A protein surface crowded with charges poses a chemical problem: a binder must repay each charged group for the water it displaces. The target here, a bacterial hemerythrin family protein, presented a mostly helical site with acidic and basic side chains scattered among aromatic and small residues.

Target sequence: MSAIAWNDELELGLPLVDEQHRRLIDRYNELAAAYRRREPDDDLAQRLGILLECAVVHFNSEEALMASLGYAGLEEHREEHQDLLQRVRRFQAALAEGRQTITLPVLQYLQHWLLGHVRGADSDFARAARRLAAEALVAQPS

Starting antibody Fv: VH: EVQLVESGGGLVQPGGSLRLSCAASGFDVFDKQMHWVRQAPGKGLEWVASIRVYSERTYYADSVKGRFTISADTSKNTAYLQMNSLRAEDTAVYYCARLGDDRALDYWGQGTLVTVSS VL: DIQMTQSPSSLSASVGDRVTITCRASQSINNALAWYQQKPGKAPKLLIYSASSLQSGVPSRFSGSRSGTDFTLTISSLQPEDFATYYCQQGKRSPFTFGQGTKVEIK

Predicted complex (target, then binder):
Amino acid sequence: MSAIAWNDELELGLPLVDEQHRRLIDRYNELAAAYRRREPDDDLAQRLGILLECAVVHFNSEEALMASLGYAGLEEHREEHQDLLQRVRRFQAALAEGRQTITLPVLQYLQHWLLGHVRGADSDFARAARRLAAEALVAQPS
Amino acid sequence: EVQLVESGGGLVQPGGSLRLSCAASGFDVFDKQMHWVRQAPGKGLEWVASIRVYSERTYYADSVKGRFTISADTSKNTAYLQMNSLRAEDTAVYYCARLGDDRALDYWGQGTLVTVSS
Amino acid sequence: DIQMTQSPSSLSASVGDRVTITCRASQSINNALAWYQQKPGKAPKLLIYSASSLQSGVPSRFSGSRSGTDFTLTISSLQPEDFATYYCQQGKRSPFTFGQGTKVEIK
């Protein structure tokens, strides 16, 4: 599984959000690299846990920012976050009970979700936030 | 140059099935929400279904839930609406539309007619 | 589900008239309200997004406003090409419900 390389398409122009996305991508890349090195299943599960903890912090921070700006898409965005967290937590329980292992399809799902969320839903929010700021600047002066 | 083109409409008997396609160009459906909206003859607009492709999240109007399935194929940049157990009240022009970043449907196809009749 | 109550269901007006159409949401939708114009045999066309923002290419005689959960589309001086049906839609969450429409007819 290829690492996610940071690039301009991932830059949203919101410094805190961009830094948090970099951290998420780093944690995903570490998990993917550990999988390629054939690390033991317990070590992979621990790395998934670290990625999930990073995601929870980021989701909470992002939702708070959306709430403070009155972003109309907040509720749907929060639902998307909750759906991922629920799916991953169910998978973590299955890992702990030995019913599942971390596989290439699992890594592909996480990669596609992360890239799609950043490029799609988070990018929509960033553009909306910038338009509100731009409208405020045009409205200011006189 | 964003463009949406629906196809697959036609005449079908009650209880039948039909699959609509919405071919997109000028953007990647992976990054957007794709919506289906229908309009029965002489009636208003009714929202039908939506999909966010990367997360596989789908939503349906109560009137179609359990009978219709929205999906997408990113390799063809196309959204689909599988319509099963069709009823006469499903007769409508079906539009596909894209949700813009301002949460409005900013681009629409020209629609495809579905007629459900014996 | 969020209900969108649109009024009037139809109106008659003359060229040059000021026309006002209203839409009420059953709960807060912040500014996630869009207005569409539809002419017979055509797909709907986005006019206003985010309650008050004019879509590119839409004439400046169209404007939108918000007061709480009440939204208004105004056409400041009606033109012949504005005789159409107008719909509001909330964009806050699924299902993305529409108002029932307002047909604007020539008097």
């Amino acid at each position: 599984m290829s690492a996610i390389a940071w690039n301009d398409e991932l830059e949203l122009g919101l410094p805190l959000v961009d830094e948090q996305h970099r951290r998420l991508i780093d944690r995903y890349n570490e998990l993917a690299a550990a999988y390629r090195r054939r690390e033991p299943d317990d070590d992979l599960a621990q790395r998934l846990g670290i990625l999930l903890e990073c995601a929870v912090v980021h989701f909470n921070s992002e939702e708070a920012l959306m709430a403070s700006l009155g972003y109309a898409g907040l509720e749907e965005h929060r639902e998307e976050h909750q759906d991922l967290l629920q799916r991953v937590r169910r998978f973590q329980a299955a890992l702990a009970e030995g019913r599942q292992t971390i596989t290439l399809p699992v890594l592909q799902y996480l990669q596609h979700w992360l890239l799609g969320h950043v490029r799609g839903a988070d990018s929509d929010f960033a553009r909306a936030a910038r338009r509100l700021a731009a409208e405020a600047l045009v409205a200011q002066p006189s | 140059e964003v463009q949406l083109v629906e196809s697959g409409g036609g005449l079908v008997q009650p209880g039948g099935s039909l699959r609509l396609s919405c071919a997109a160009s000028g953007f990647d459906v992976f990054d957007k929400q794709m919506h289906w909206v229908r309009q029965a003859p002489g009636k208003g607009l009714e929202w039908v279904a939506s999909i966010r492709v990367y997360s596989e999240r789908t939503y349906y109007a109560d009137s179609v839930k359990g009978r219709f399935t929205i999906s997408a194929d990113t390799s063809k940049n196309t959204a689909y609406l599988q319509m099963n157990s069709l009823r006469a009240e499903d007769t409508a022009v079906y539009y596909c539309a894209r949700l813009g970043d301002d949460r409005a449907l900013d681009y629409w196809g020209q629609g495809t007619l579905v007629t459900v009749s014996s | 589900d969020i209900q969108m109550t649109q009024s009037p269901s139809s109106l008659s007006a003359s060229v040059g008239d000021r026309v006002t159409i209203t839409c009420r949401a059953s709960q807060s939708i912040n500014n996630a309200l869009a207005w569409y114009q539809q002419k017979p045999g055509k797909a709907p066309k986005l006019l206003i997004y985010s309650a008050s923002s004019l879509q590119s290419g839409v004439p400046s005689r169209f404007s939108g406003s918000r007061s709480g959960t009440d939204f208004t589309l105004t056409i400041s001086s009606l033109q012949p090409e504005d005789f159409a049906t107008y719909y509001c839609q909330q964009g806050k969450r699924s299902p993305f419900t529409f108002g029932q429409g307002t047909k604007v007819e020539i008097k």

Nothing was measured; all structures and effects on binding were computed predictions. Each trial edited the incumbent, the best design so far. Numbering is sequential along each chain. Binder residues are labelled heavy or light, and all others belong to the target.

## Trial 1: Two hydroxyls

Heavy S55->E + heavy Y59->Q replaced residues that hydrogen-bonded to E80 and E79, respectively. The variant's predicted affinity was far lower than the incumbent's, and no reliable complex emerged. A carboxylate beside E80 was probably repelled, although losing the tyrosine may also have mattered.

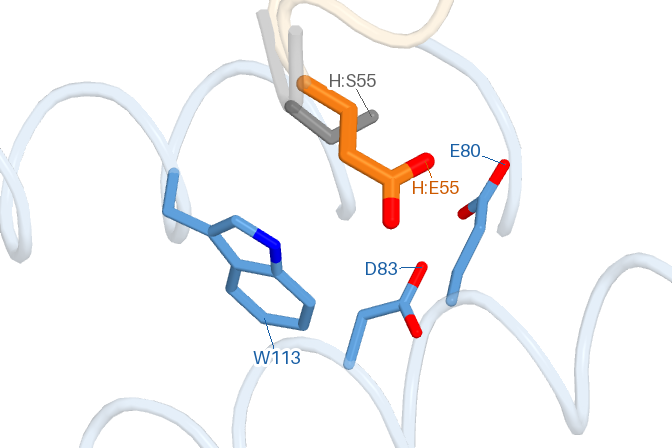
Heavy S55->E near E80, D83 and W113, with the old side chain gray, the new one orange and target residues blue. The close-ups each come from a single predicted structure, whose polar contacts are dashed; only those that persist from model to model count as bonds in the text.

## Trial 2: Two salt bridges

Heavy R52->G + heavy D102->N removed the charges paired with D124 and R131; the arginine also lay against A121. Think of this as a large downgrade to modelled binding. The binder's placement became uncertain, perhaps through lost charge pairing or a more flexible loop.

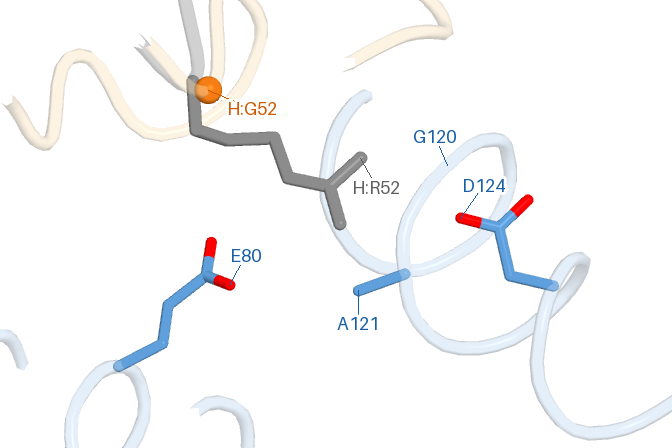
Heavy R52->G, superimposed on the earlier pose, near E80, G120, A121 and D124.

## Trial 3: A ring and a light-chain loop

Heavy Y54->L + light I29->P replaced a tyrosine nestled against E80, W113, G116 and H117, and an isoleucine grazing A72. The variant was a weaker predicted binder than the incumbent. Leucine kept those neighbours but lacked the hydrogen bonds to E80 and H117, a plausible cost that could not be separated from the proline's effect.

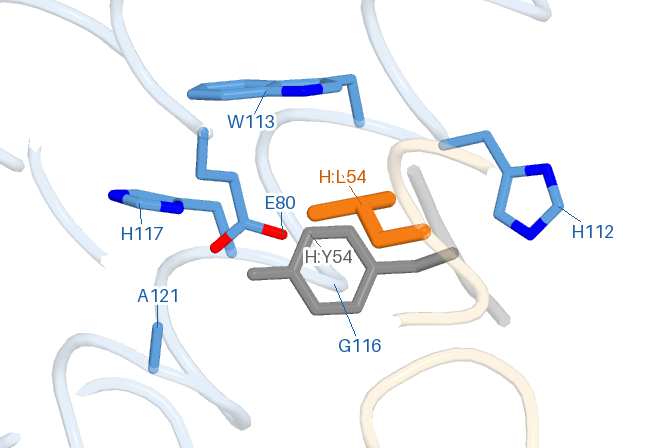
Heavy Y54->L among E80, W113, G116 and H117.

## Trial 4: The periphery

Light N30->T + light Y49->F altered glancing contacts with the G70–A72 loop and R131, respectively. Seemingly, computed affinity was about the same, so the incumbent stayed. Threonine brushed A72 and phenylalanine R131, suggesting that neither position contributed much at this stage.

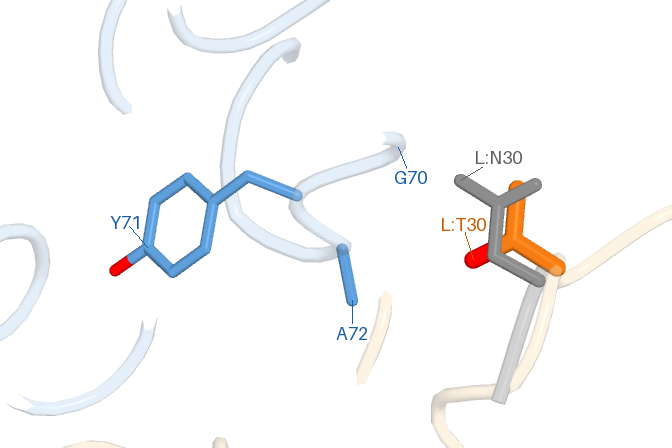
Light N30->T beside G70, Y71 and A72.

## Trial 5: Two aromatics

Heavy F30->S + heavy Y54->L removed one ring resting on H112 and G116 and another spanning E80, W113, G116 and H117. The pair amounted to a severe downgrade in predicted binding. No dependable pose remained, possibly because too little nonpolar surface was left to cover this helix.

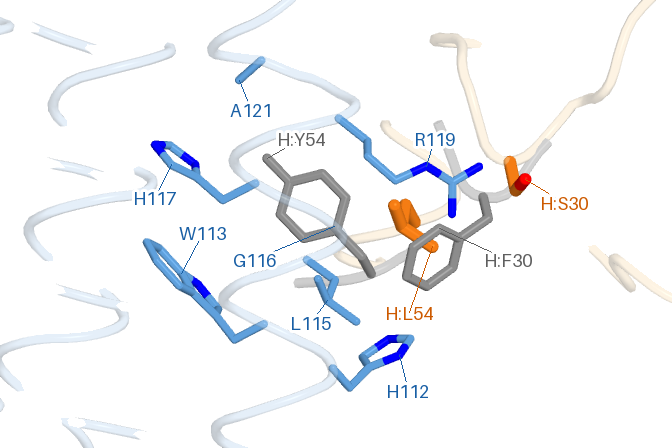
Heavy F30->S + heavy Y54->L near H112, W113, G116 and H117.

## Trial 6: Polar side-chain geometry

Heavy Q33->N + heavy S55->T changed the hydrogen-bond partners of E76 and E80. This variant was expected to bind more weakly than the incumbent. Both bonds vanished, with asparagine only skimming E76 and threonine W113. The shorter amide likely lacked reach, while branching may have misdirected the hydroxyl.

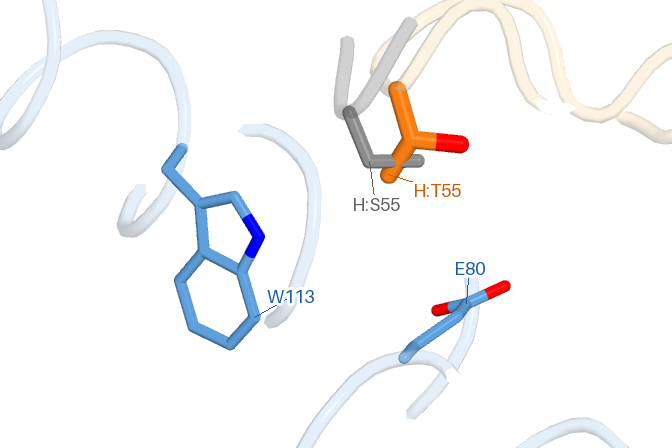
Heavy S55->T with E80 and W113.

## Trial 7: Bulk in the second heavy loop

Heavy R52->G + heavy Y54->L removed the bridge to D124 and the ring bonded to E80 and H117. Modelled affinity fell far below the incumbent's, with no convincing placement. Both variants carrying this glycine fared badly, implicating it without isolating it.

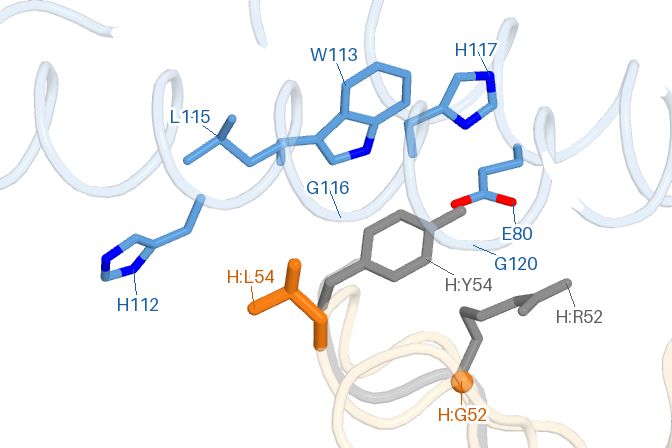
Heavy R52->G + heavy Y54->L, overlaid on the earlier pose, near E80, W113, H117 and G120.

## Trial 8: Facing the target loop

Heavy R103->Q + light A32->G replaced an arginine that lay on A72 and G73 and paired with E76, and an alanine just reaching A72. Consider this an upgrade to predicted binding; both edits entered the incumbent. Glutamine preserved the packing and hydrogen-bonded to E76. Light S50 gained a hydrogen bond to R131 and light K92 a salt bridge to E75, although heavy-chain bridges to R119 and D124 were lost. The smaller residues may together have let the light chain settle closer.

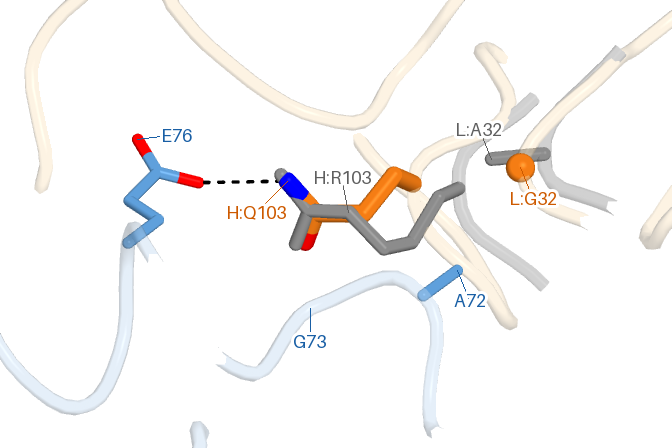
Heavy R103->Q + light A32->G beside A72, G73 and E76.

## Trial 9: Basic substitutions

Heavy Y54->R + light R93->K changed the ring against W113 and H117 and an arginine paired with E75. The result was a much weaker binder in the prediction, without a trustworthy pose. Arginine probably suited the partly aromatic patch poorly, though the lysine could have shared the blame.

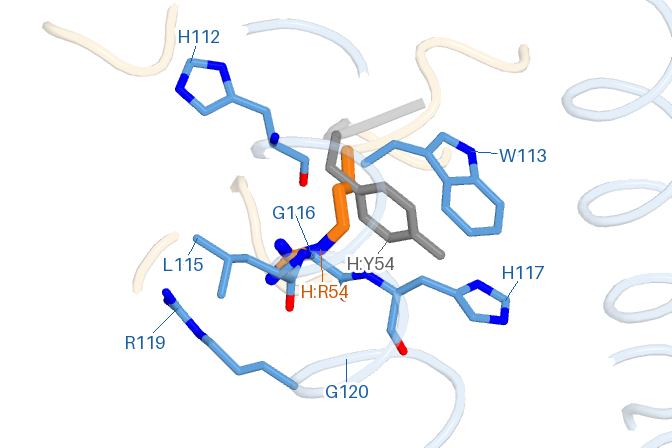
Heavy Y54->R, placed on the earlier pose, near W113, G116, H117 and R119.

## Trial 10: Around R131

Heavy D102->K + light S53->L replaced an aspartate paired with R131 and a serine at the fringe of R131 and E135. Predicted affinity was lower than the incumbent's. Leucine leaned on E135, but lysine scarcely met R131, which lost both that salt bridge and its bond to light S50. Setting a positive charge beside arginine was the likely cost.

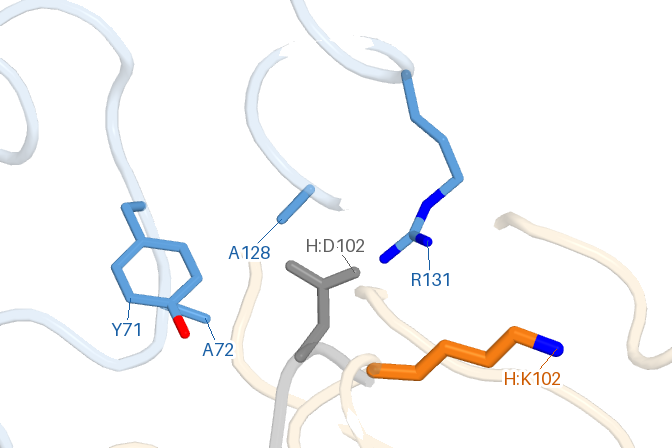
Heavy D102->K near Y71, A72, A128 and R131.

## Trial 11: Beside E75

Light K92->Y replaced a lysine that lay against E75 and formed a salt bridge with it. This counted as an upgrade to modelled binding and was carried forward. Tyrosine retained the packing without the charge. Heavy D28 and heavy K32 regained bridges to R119 and D124, and heavy E56 gained a backbone hydrogen bond with R87, while hydrogen bonds to H117, E79 and E76 disappeared. The gain belonged to this lone edit, perhaps because a broad ring seated the interface better than a flexible lysine.

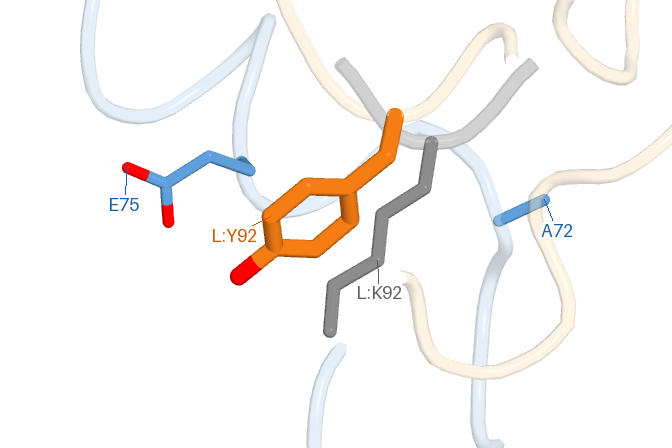
Light K92->Y beside A72 and E75.

## Trial 12: Charges near R119 and D124

Heavy D31->K + heavy G100->E changed an aspartate paired with R119 and a glycine grazing D124. The variant was a far weaker predicted binder. Lysine still rested on R119 and reached E9, but glutamate found no stable partner and heavy D28 lost its bridge to R119. Repulsion at either site, or lost glycine flexibility, could have been responsible.

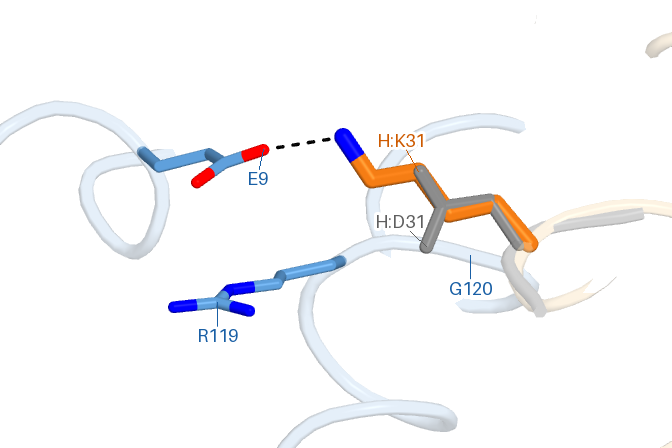
Heavy D31->K with E9, R119 and G120.

## Trial 13: Along the acidic helix

Heavy R57->N shortened a side chain that stretched across E79, E80 and D83, pairing with E79. Computed affinity dropped relative to the incumbent. Asparagine only brushed D83 and R87, and neighbouring heavy E56 lost its hold on R87 and Y109. This acidic stretch apparently favored a long, positive side chain.

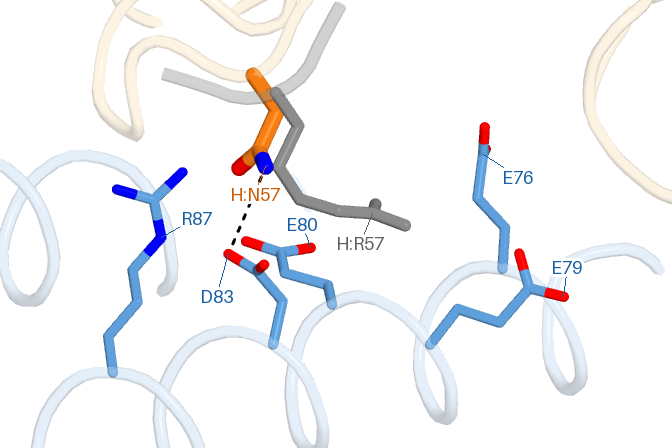
Heavy R57->N near E79, E80, D83 and R87.

## Trial 14: Light-chain aromatics

Light Y49->L + light F96->Y altered a framework tyrosine now hydrogen-bonded to R131 and a phenylalanine against E76. Think of the pair as a downgrade to expected binding. The new tyrosine hydrogen-bonded to E76, while leucine made no lasting contact. The added bond may not have repaid the loss at R131 or the cost of burying a hydroxyl.

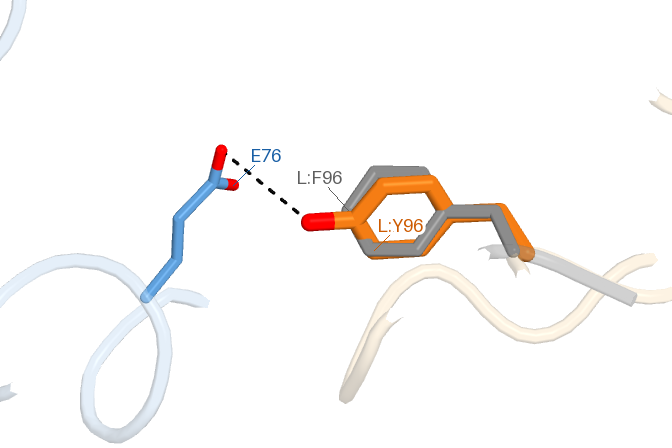
Light F96->Y beside E76.

## Trial 15: Isoleucine and histidine

Heavy Y54->I + light R93->H replaced the ring contacting E80, W113, G116 and H117, and an arginine bridging E75 and E79. As modelled, this was a far weaker binder than the incumbent. Isoleucine touched only G116 and R119, and heavy F30 left H112 and G116. Histidine contacted both glutamates and hydrogen-bonded to E79, without salt bridges. Lost aromatic packing and lost charge pairing were both plausible causes.

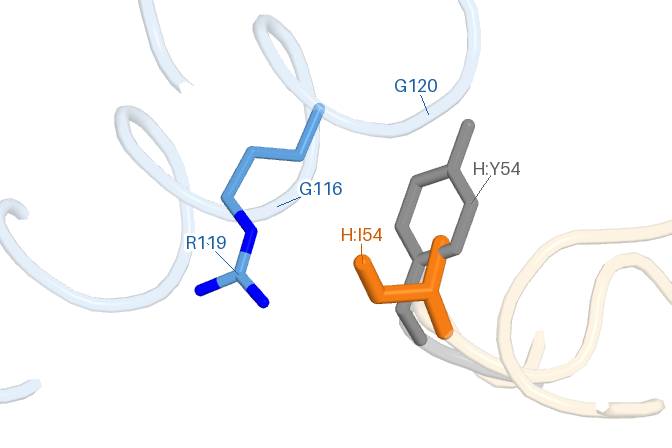
Heavy Y54->I near G116, R119 and G120, with the old binder superimposed on the new pose.

## Trial 16: The first heavy loop

Heavy D31->I + heavy Q33->K changed the aspartate paired with R119 and the glutamine hydrogen-bonded to E76. Predicted affinity was higher than the incumbent's, and both edits were kept. Isoleucine lay against R119, which remained paired with heavy D28, and lysine formed a salt bridge with E76. Plausibly the aspartate's charge was dispensable and lysine complemented E76 better, but neither edit was tested alone.

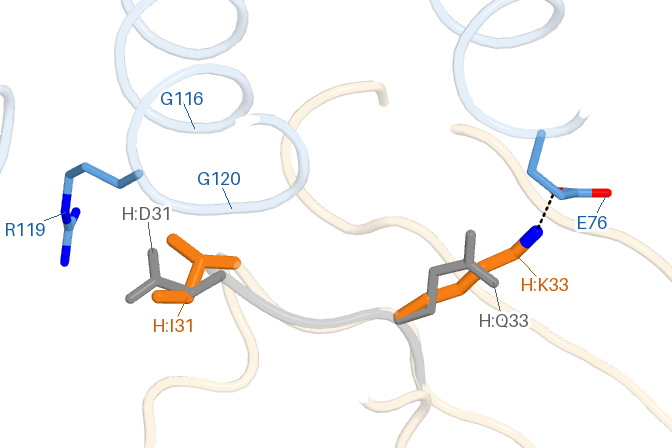
Heavy D31->I + heavy Q33->K with E76, G116, R119 and G120.

## What the predictions favored

The best design combined heavy D31->I + heavy Q33->K + heavy R103->Q + light A32->G + light K92->Y. It was predicted to bind far better than the start, with a confidently modelled interface.

Final sequence: VH: EVQLVESGGGLVQPGGSLRLSCAASGFDVFIKKMHWVRQAPGKGLEWVASIRVYSERTYYADSVKGRFTISADTSKNTAYLQMNSLRAEDTAVYYCARLGDDQALDYWGQGTLVTVSS VL: DIQMTQSPSSLSASVGDRVTITCRASQSINNGLAWYQQKPGKAPKLLIYSASSLQSGVPSRFSGSRSGTDFTLTISSLQPEDFATYYCQQGYRSPFTFGQGTKVEIK

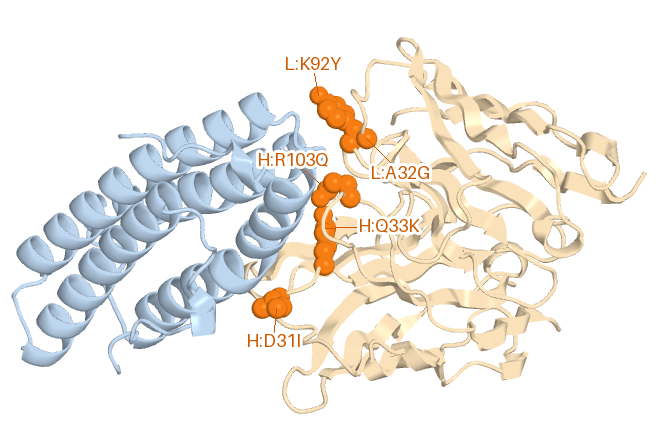
The final complex, with the target pale blue, the binder pale orange and changed side chains as orange spheres.

The predictions favored aromatic rings at heavy 30 and heavy 54 over the H112–H117 surface, with the tyrosine hydroxyl reaching E80. Every variant replacing heavy Y54 fared worse, though each carried a second edit. Around these rings, long positive side chains at heavy 33, 52 and 57 and light 93 matched the acidic E75–D83 stretch, while aspartates at heavy 28, 101 and 102 met R119, R127 and R131.

Not every charge needed another countercharge. Tyrosine was preferred to lysine at light 92, and isoleucine at heavy 31 and glutamine at heavy 103 each belonged to a favored pair. Largely on evidence from paired edits, the predictions argued against introducing like charges beside E80, R119 or R131, removing the heavy-chain rings, or shortening heavy 33, 52 and 57, which reached the acidic helix.